# Mutating a minibinder against a MerR family regulator

Target, a MerR family transcriptional regulator from Aneurinibacillus aneurinilyticus: MHTYTAKQITDILQSEGQNINLRTVRYCTQIGILPPLELVGNKRVYTDHHLYYIRAVLTLAKTGESLASIQEKLQSLSLEAIKKISEQMPLYHSERVLENQTHKISED

Starting binder, 81 residues: NFDFERFAREEGMSEEEVRGERAVLRRMREVRRWGRENRDYEAAARLLQRIAMLYYFGDDPEEALRKIRRAYREFLREHAQ

Folding the sequences together gives this model.
Amino acid sequence: MHTYTAKQITDILQSEGQNINLRTVRYCTQIGILPPLELVGNKRVYTDHHLYYIRAVLTLAKTGESLASIQEKLQSLSLEAIKKISEQMPLYHSERVLENQTHKISED
Amino acid sequence: NFDFERFAREEGMSEEEVRGERAVLRRMREVRRWGRENRDYEAAARLLQRIAMLYYFGDDPEEALRKIRRAYREFLREHAQ
């Protein structure tokens, strides 16, 4: 298992082309949307799981979902489901929101 | 339960970064208080979301702080009685 600082997490995500900064990583930690940080010695560090969660947050935020809704959703998902979202695959279990933005829904 | 001061020390944030984020956190607290006092949690939640998006998902924290200040003034004006 790899461990990271918040800066290292930011650098990795930026190298993948994500529009993210250190403040974003701090905020996600602050609001509790990520798993608890791990203790290595007396330092709190991020892990690969935190990368999956942050990627999932960024993916879901692109759909226009609120941070509160994203947090609620991630709290109900398994790590495997979060990994699927983090891979930026277009299909989620629920809806085809991202790929059909021009699609109009007029039902209830 | 998030300890911002401990996080800032451990990540080595500059004094400028700490001051900016403290200002944002204080503003968010003021908006939450406004929502309680005015019993309009929906309006407060929308402004809180906007503040978070401006500061934490924007490129320039100084520009974000200016935009947040403006948004807060406009919010108060729109809800003044």

The site centered on a target helix bearing Arg23, Thr24, Arg26, Tyr27, Thr29 and Gln30, with Ser66 and Leu67 also involved. The binder's N-terminal region met Arg26, Thr29 and Gln30, while its helix 3 and the following loop covered Arg23, Thr24 and Tyr27.

All structures and binding effects were computed rather than measured, and may be mistaken. Each trial mutated the baseline, meaning the best binder so far, and was compared with it.

## Phe2 to Ile and Glu17 to Arg

Phe2, in the N-terminal loop, rested on target Thr29 and Gln30, while Glu17 in helix 2 had no stable contact. Together the mutations were predicted to destabilize binding and were dropped. No reliable pose emerged. Losing the ring or adding positive charge near an arginine-rich site could have been responsible.

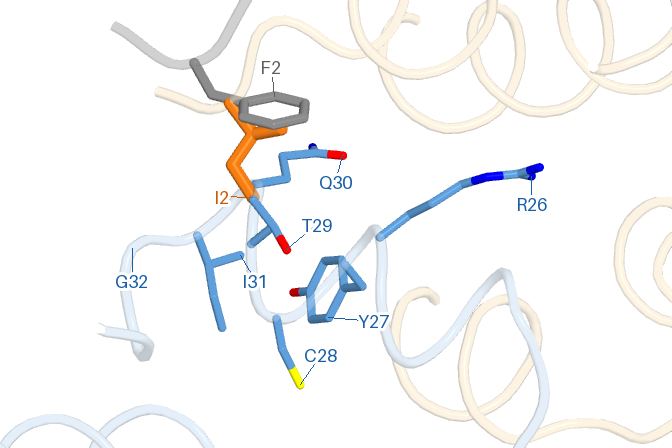
Phe2 to Ile overlaid on the baseline pose near target Thr29 and Gln30, with the old side chain gray, the new one orange and target residues blue. Dashes in these pictures mark polar contacts in a single prediction; the text goes by what most predictions agree on, which may be fewer bonds.

## Glu21 to Gln and Phe57 to Glu

Glu21 in helix 2 formed a salt bridge with target Arg26, and loop residue Phe57 lay against target Thr24 and Leu67. This form was predicted to grip less tightly, so the baseline stood. Its pose was uncertain. Putting a carboxylate beside a leucine was plausibly costly, though the charge removed at position 21 may also have mattered.

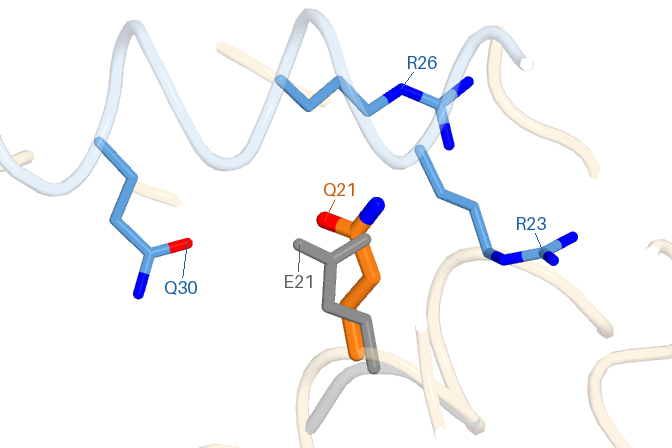
Glu21 to Gln overlaid on the baseline pose near target Arg23, Arg26 and Gln30.

## Phe2 to Arg

This trial changed only Phe2, the ring on target Thr29 and Gln30. Predicted affinity held about steady, and the mutation was not kept. Arg2 found no lasting partner, but the binder shifted, bringing its Gln49 and Met53 against target Leu67 and its Phe57 against target Val57. That packing may have offset the loss.

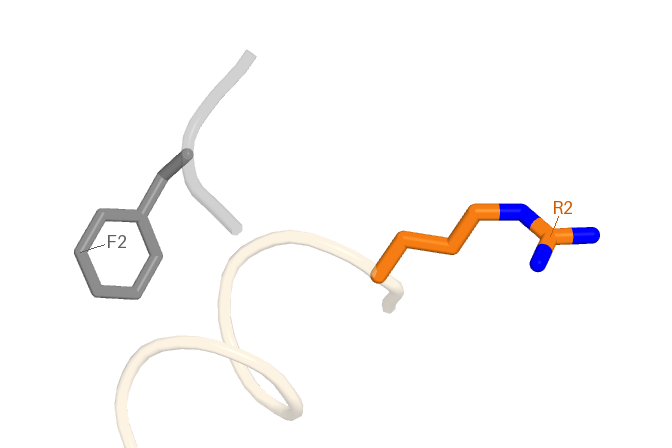
Phe2 to Arg, with the old binder overlaid on the new pose.

## Ala52 to Ser

Ala52 in helix 3 sat against target Tyr27. The mutation left the complex's predicted stability about unchanged and was set aside. Serine kept the packing and added a hydrogen bond to Tyr27, which perhaps only repaid the cost of taking its hydroxyl out of water.

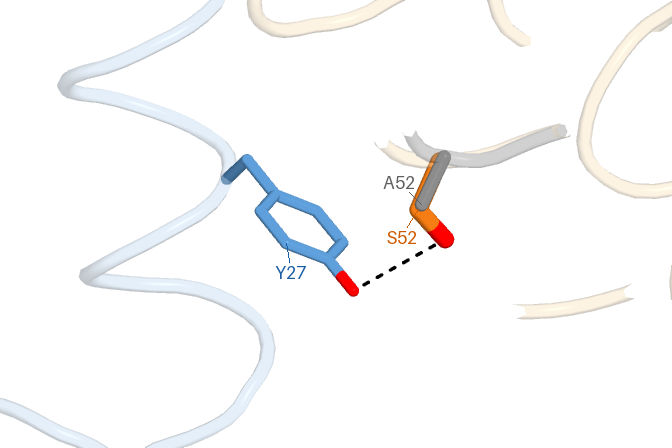
Ala52 to Ser beside target Tyr27.

## Gln49 to Asn and Tyr56 to Trp

In helix 3, Gln49 touched target Ser66, while Tyr56 lay against target Arg23 and Tyr27 and made a backbone hydrogen bond with Thr24. The prediction was that this variant may well bind more tightly, and it became the baseline.

The shorter Asn49 added a hydrogen bond to the backbone of target Leu67, and Trp56 kept the tyrosine's contacts. Binder Glu11 replaced Glu21 as the salt-bridge partner of target Arg26. The added bond or the broader ring could have helped.

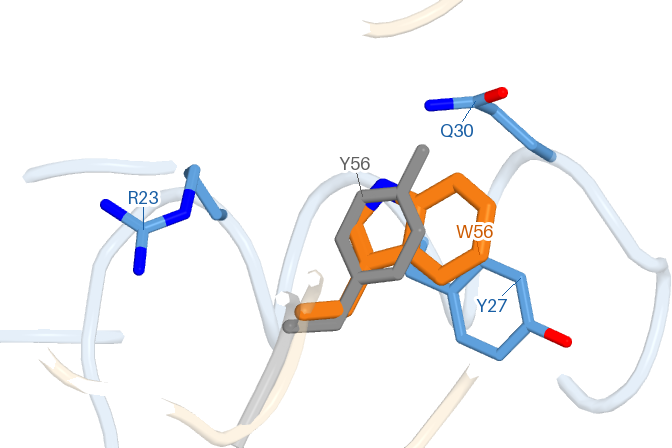
Tyr56 to Trp among target Arg23, Tyr27 and Gln30.

## Phe7 to Glu, Glu11 to Lys and Trp56 to Tyr

In helix 1, Phe7 covered target Arg26 and Thr29, and Glu11 paired with Arg26. Trp56 leaned on target Arg23 and Tyr27. The combination was predicted to be roughly neutral and was not adopted.

Glu7 lost contact, Lys11 merely rested on Arg26, and Tyr56 retained the ring packing. In a shifted pose, binder Phe57 reached target Val57 and Leu58, and binder Asp59 hydrogen-bonded to target Asn19, possibly compensating.

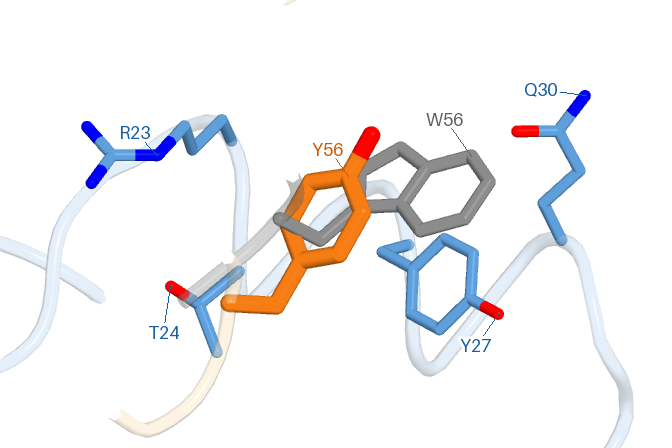
Trp56 to Tyr near target Arg23, Thr24, Tyr27 and Gln30.

## Asp59 to Val

Asp59, in the loop after helix 3, only grazed target Arg23. The valine form was expected to hold the target less tightly and was discarded. Val59 just brushed target Asn19, Asn21 and Arg23, polar surroundings that probably suited a carboxylate better than a hydrophobic branch.

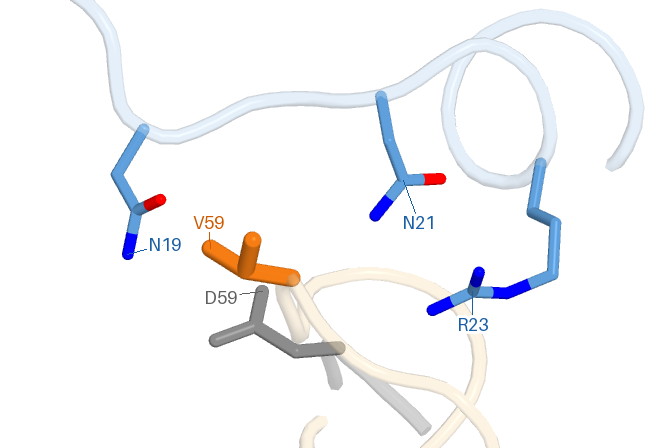
Asp59 to Val near target Asn19, Asn21 and Arg23.

## Tyr55 to Trp

Tyr55 in helix 3 held target Arg23 through packing and a backbone hydrogen bond. With tryptophan introduced, predicted affinity fell sharply, and tyrosine stayed. No dependable pose was found, suggesting that the bulkier ring fitted poorly beside Arg23.

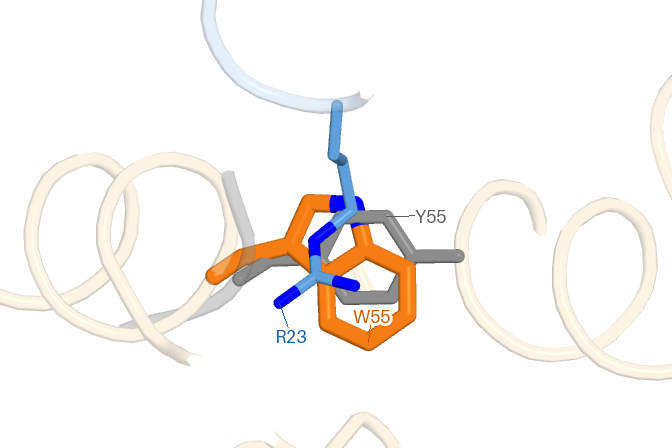
Tyr55 to Trp beside target Arg23.

## Leu25 to Phe

Leu25 in helix 2 made only glancing contact with target Gln30. The mutation stabilized the modelled complex and entered the baseline. Phe25 packed against target Tyr27, so the larger aromatic side chain probably reached surface that leucine could not.

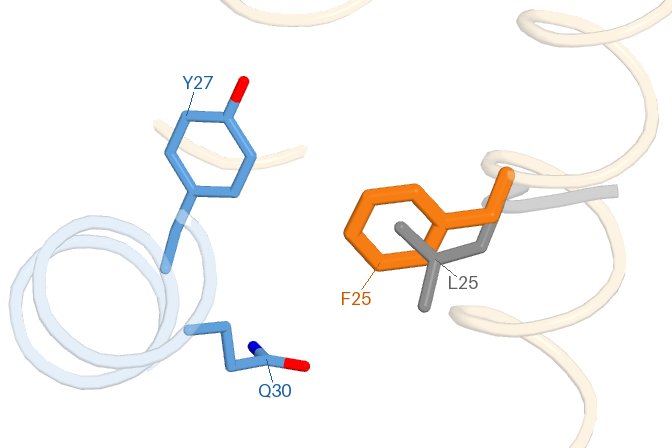
Leu25 to Phe near target Tyr27 and Gln30.

## Ile51 to Phe and Gly58 to Glu

Ile51 in helix 3 had no persistent target contact, whereas loop residue Gly58 made backbone hydrogen bonds with target Asn21 and Arg23. By prediction, this variant may well bind less tightly, and it was rejected.

Phe51 stayed out of contact and Glu58 kept only the Arg23 bond. Binder Trp56 left target Arg23, and binder Phe57 left target Leu67. Either mutation could have disturbed this stretch.

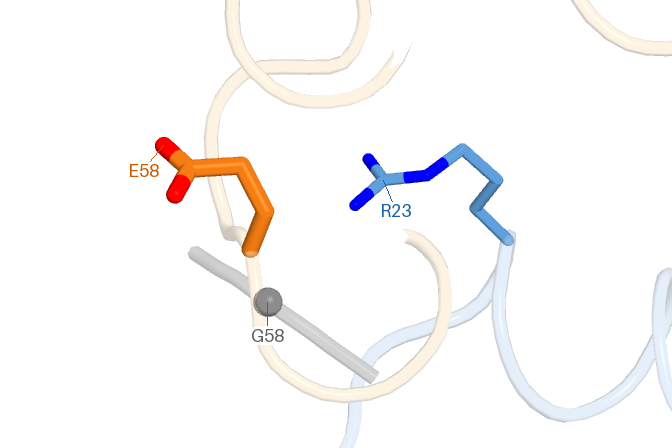
Gly58 to Glu beside target Arg23.

## Glu11 to Gln and Trp56 to Tyr

Glu11 held target Arg26 by a salt bridge, packing and a backbone hydrogen bond, and Trp56 engaged target Arg23, Thr24 and Tyr27. The computed verdict was about neutral, leaving the baseline in place. Gln11 swapped the salt bridge for a hydrogen bond and Tyr56 kept the same partners, which may explain the small effect. Binder Phe25 lost target Tyr27.

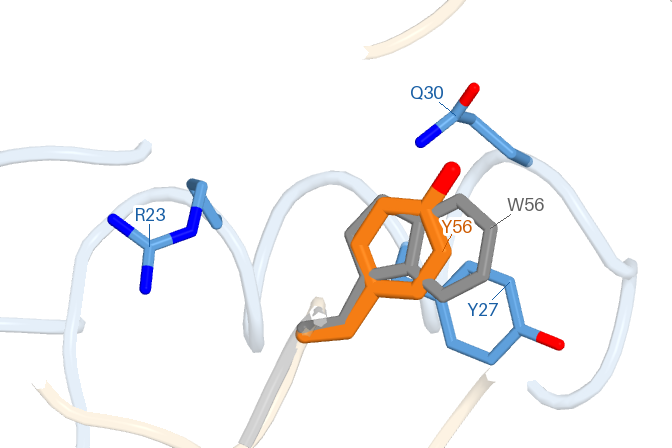
Trp56 to Tyr near target Arg23, Tyr27 and Gln30.

## Glu11 to Gln

Here only Glu11, the salt-bridge partner of target Arg26, changed. This form was predicted to grip about as tightly and was not retained. Gln11 kept just the backbone hydrogen bond to Arg26, implying that the charge at this position contributed little.

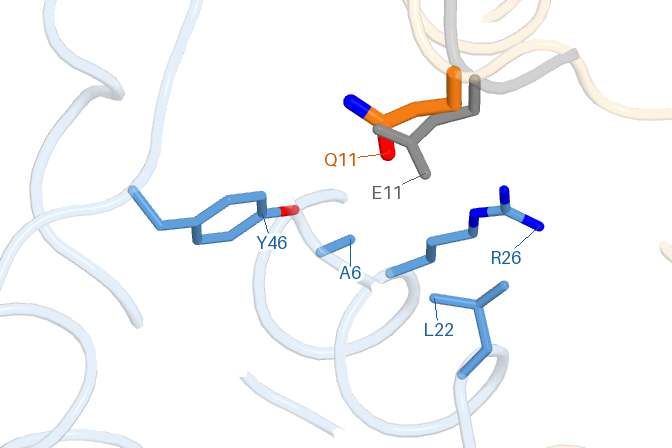
Glu11 to Gln among target Ala6, Leu22, Arg26 and Tyr46.

## Trp56 to Tyr

Trp56, lying on target Arg23 and Tyr27 and bonded to Thr24, was now mutated alone. Computed affinity fell, so the baseline kept tryptophan. Tyr56 preserved the packing but lost a backbone-to-backbone hydrogen bond with Thr24, and binder Phe4, Phe7 and Glu21 all lost target Gln30. The smaller ring apparently seated the binder less well in this background.

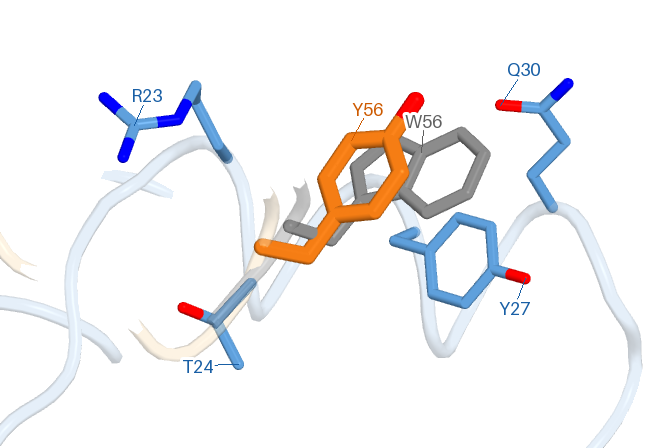
Trp56 to Tyr near target Arg23, Thr24, Tyr27 and Gln30.

## Phe2 to His and Glu11 to Gln

Phe2 covered target Thr29 and Gln30, and Glu11 paired with target Arg26. The two mutations strongly destabilized the predicted complex and were abandoned.

Gln11 stayed on Arg26, but His2 lost contact, the pose moved, and binder Phe7 and Glu21 left Gln30. Since Gln11 alone had been neutral, histidine was the likelier cause. Unlike the earlier Arg2 variant, this one gained no packing elsewhere.

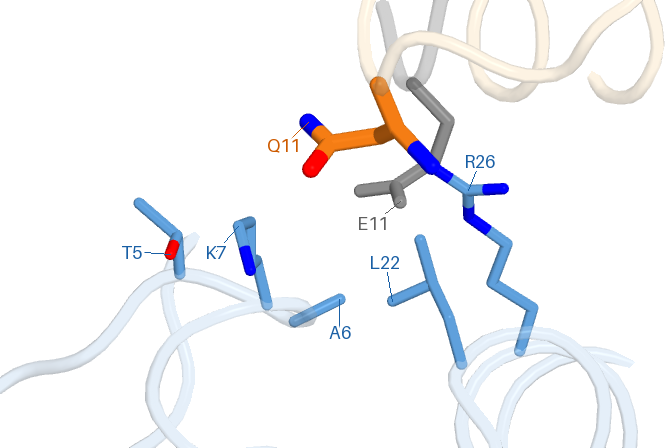
Glu11 to Gln near target Ala6, Leu22 and Arg26.

## Gly20 to Ala

Gly20 in helix 2 had no steady contact with the target. Taken alone, the alanine variant may well bind far less tightly, according to the prediction, and it was dropped.

Ala20 made no contact either. Binder Phe25 and Met28 gained packing, but binder Trp56 lost target Arg23 and binder Phe57 lost target Thr24 and Leu67. The added methyl may have altered how the binder's helices fitted together.

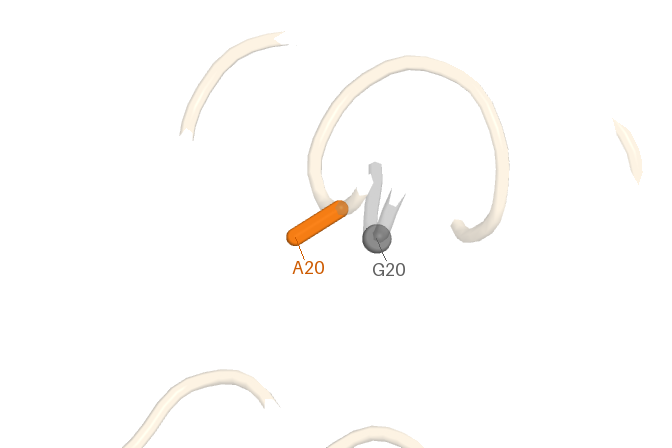
Gly20 to Ala, with no target residue close enough to draw.

## Glu11 to Gln, Trp56 to Tyr and Gly58 to Glu

Glu11 paired with target Arg26, Trp56 engaged target Arg23, Thr24 and Tyr27, and Gly58 made backbone bonds with target Asn21 and Arg23. The set was predicted to stabilize binding, and all three entered the baseline.

Gln11 and Glu58 kept their positions' backbone bonds, Tyr56 held all of tryptophan's contacts, and binder Asp59 gained a backbone bond with Arg23. Binder Phe25 lost Tyr27. The first two mutations had been neutral as a pair, so Glu58 appeared to make the difference, perhaps by settling the loop near the positive Arg23. Its poorer showing alongside Phe51 and Trp56 suggested that the benefit depended on context.

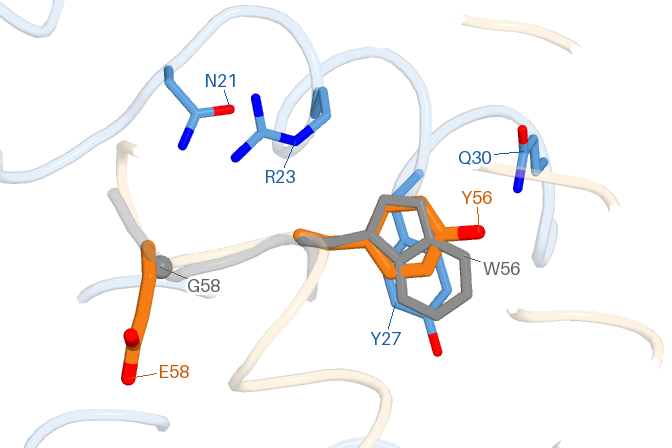
Trp56 to Tyr and Gly58 to Glu near target Asn21, Arg23, Tyr27 and Gln30.

## Phe2 to Ile and Glu17 to Leu

Phe2 still rested on target Thr29 and Gln30, and Glu17 now formed a salt bridge with target Arg26. This form was predicted to grip far less tightly and was discarded. It had no trustworthy pose. Both an aromatic contact and a charge pair had been removed, and their effects could not be separated.

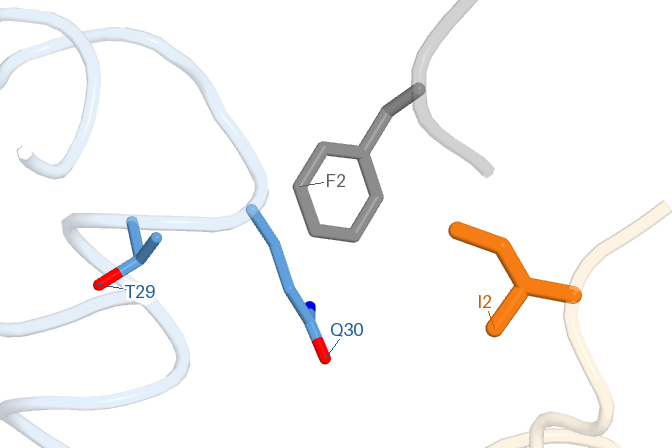
Phe2 to Ile overlaid on the baseline pose beside target Thr29 and Gln30.

## Phe2 to Tyr, Gln11 to Trp and Asp59 to Asn

Phe2 touched target Thr29 and Gln30, while Gln11 and Asp59 made backbone hydrogen bonds with target Arg26 and Arg23, respectively. With these mutations, predicted affinity dropped steeply, and the baseline stood.

The binder shifted, leaving Tyr2 without a partner, Trp11 on target Ala6 and Asn59 bonded to target Asn19. Binder Phe7 also left Thr29 and Gln30, so the new contacts probably could not repay the losses.

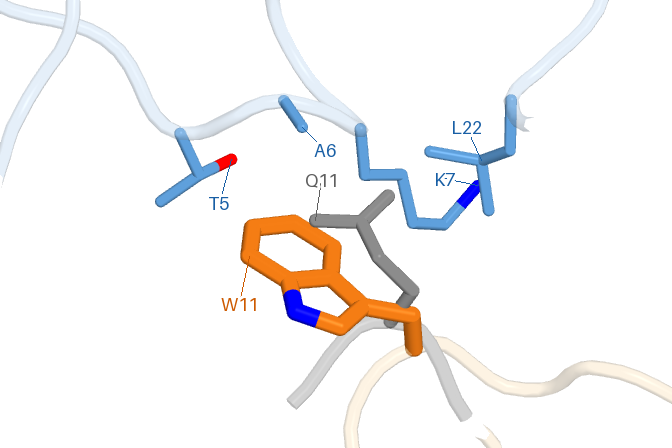
Gln11 to Trp near target Thr5, Ala6, Lys7 and Leu22, with the old binder overlaid on the new pose.

## Ala64 to Gly

Ala64 in helix 4 had no lasting target contact. The mutation was predicted to stabilize the complex and was kept. Gly64 did not touch the target either, and binder Phe57 lost its packing on target Tyr27, so the contacts did not explain the gain.

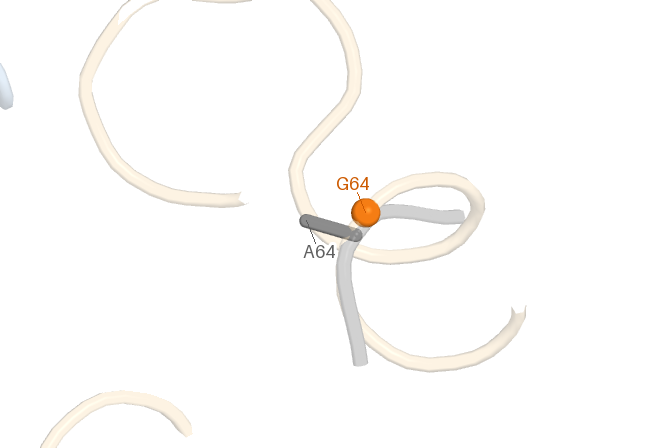
Ala64 to Gly, with no target residue close enough to draw.

## The resulting design

The best design overall carried Gln11, Phe25, Asn49, Glu58 and Gly64, with position 56 back at tyrosine. It was predicted to bind far better than the starting binder, and its interface was modelled with confidence.

Final sequence: NFDFERFAREQGMSEEEVRGERAVFRRMREVRRWGRENRDYEAAARLLNRIAMLYYFEDDPEEGLRKIRRAYREFLREHAQ

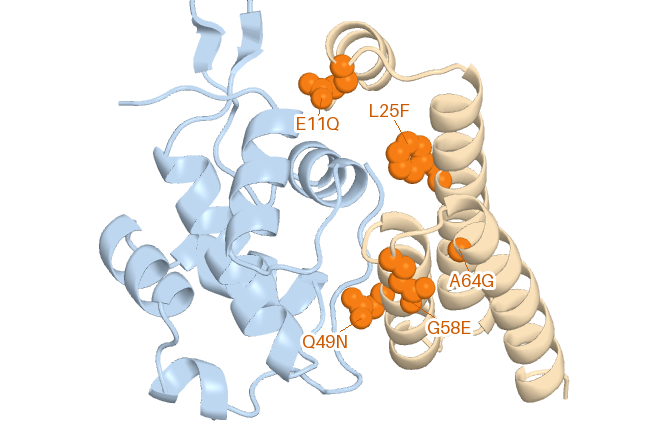
The final complex, with the target pale blue, the binder pale orange and side chains that differ from the start as orange spheres.

## What the predictions favored

The predictions favored aromatic packing backed by backbone hydrogen bonds. Binder Tyr55 suited target Arg23, tyrosine or tryptophan at 56 covered target Arg23 and Tyr27 depending on context, and Phe57 covered target Thr24 and Leu67. Acidic residues at 58 and 59 suited the loop beside Arg23, and Asn49 reached the backbone of Leu67.

At the other end, binder Phe2 and Phe7 covered target Thr29 and Gln30, although each was replaced once without net loss when the pose shifted. Target Arg26 accepted glutamate or glutamine at binder position 11 and finally paired with Glu17. Phe25 and Gly64 were also favored, though neither had a steady contact in the final model.

The changes to avoid were tryptophan at 55, valine at 59, alanine at 20 and, less certainly, most replacements of Phe2 and a charge at 57. Combinations needed checking as a whole, since Tyr56 and Glu58 each appeared in both weaker and stronger predicted binders.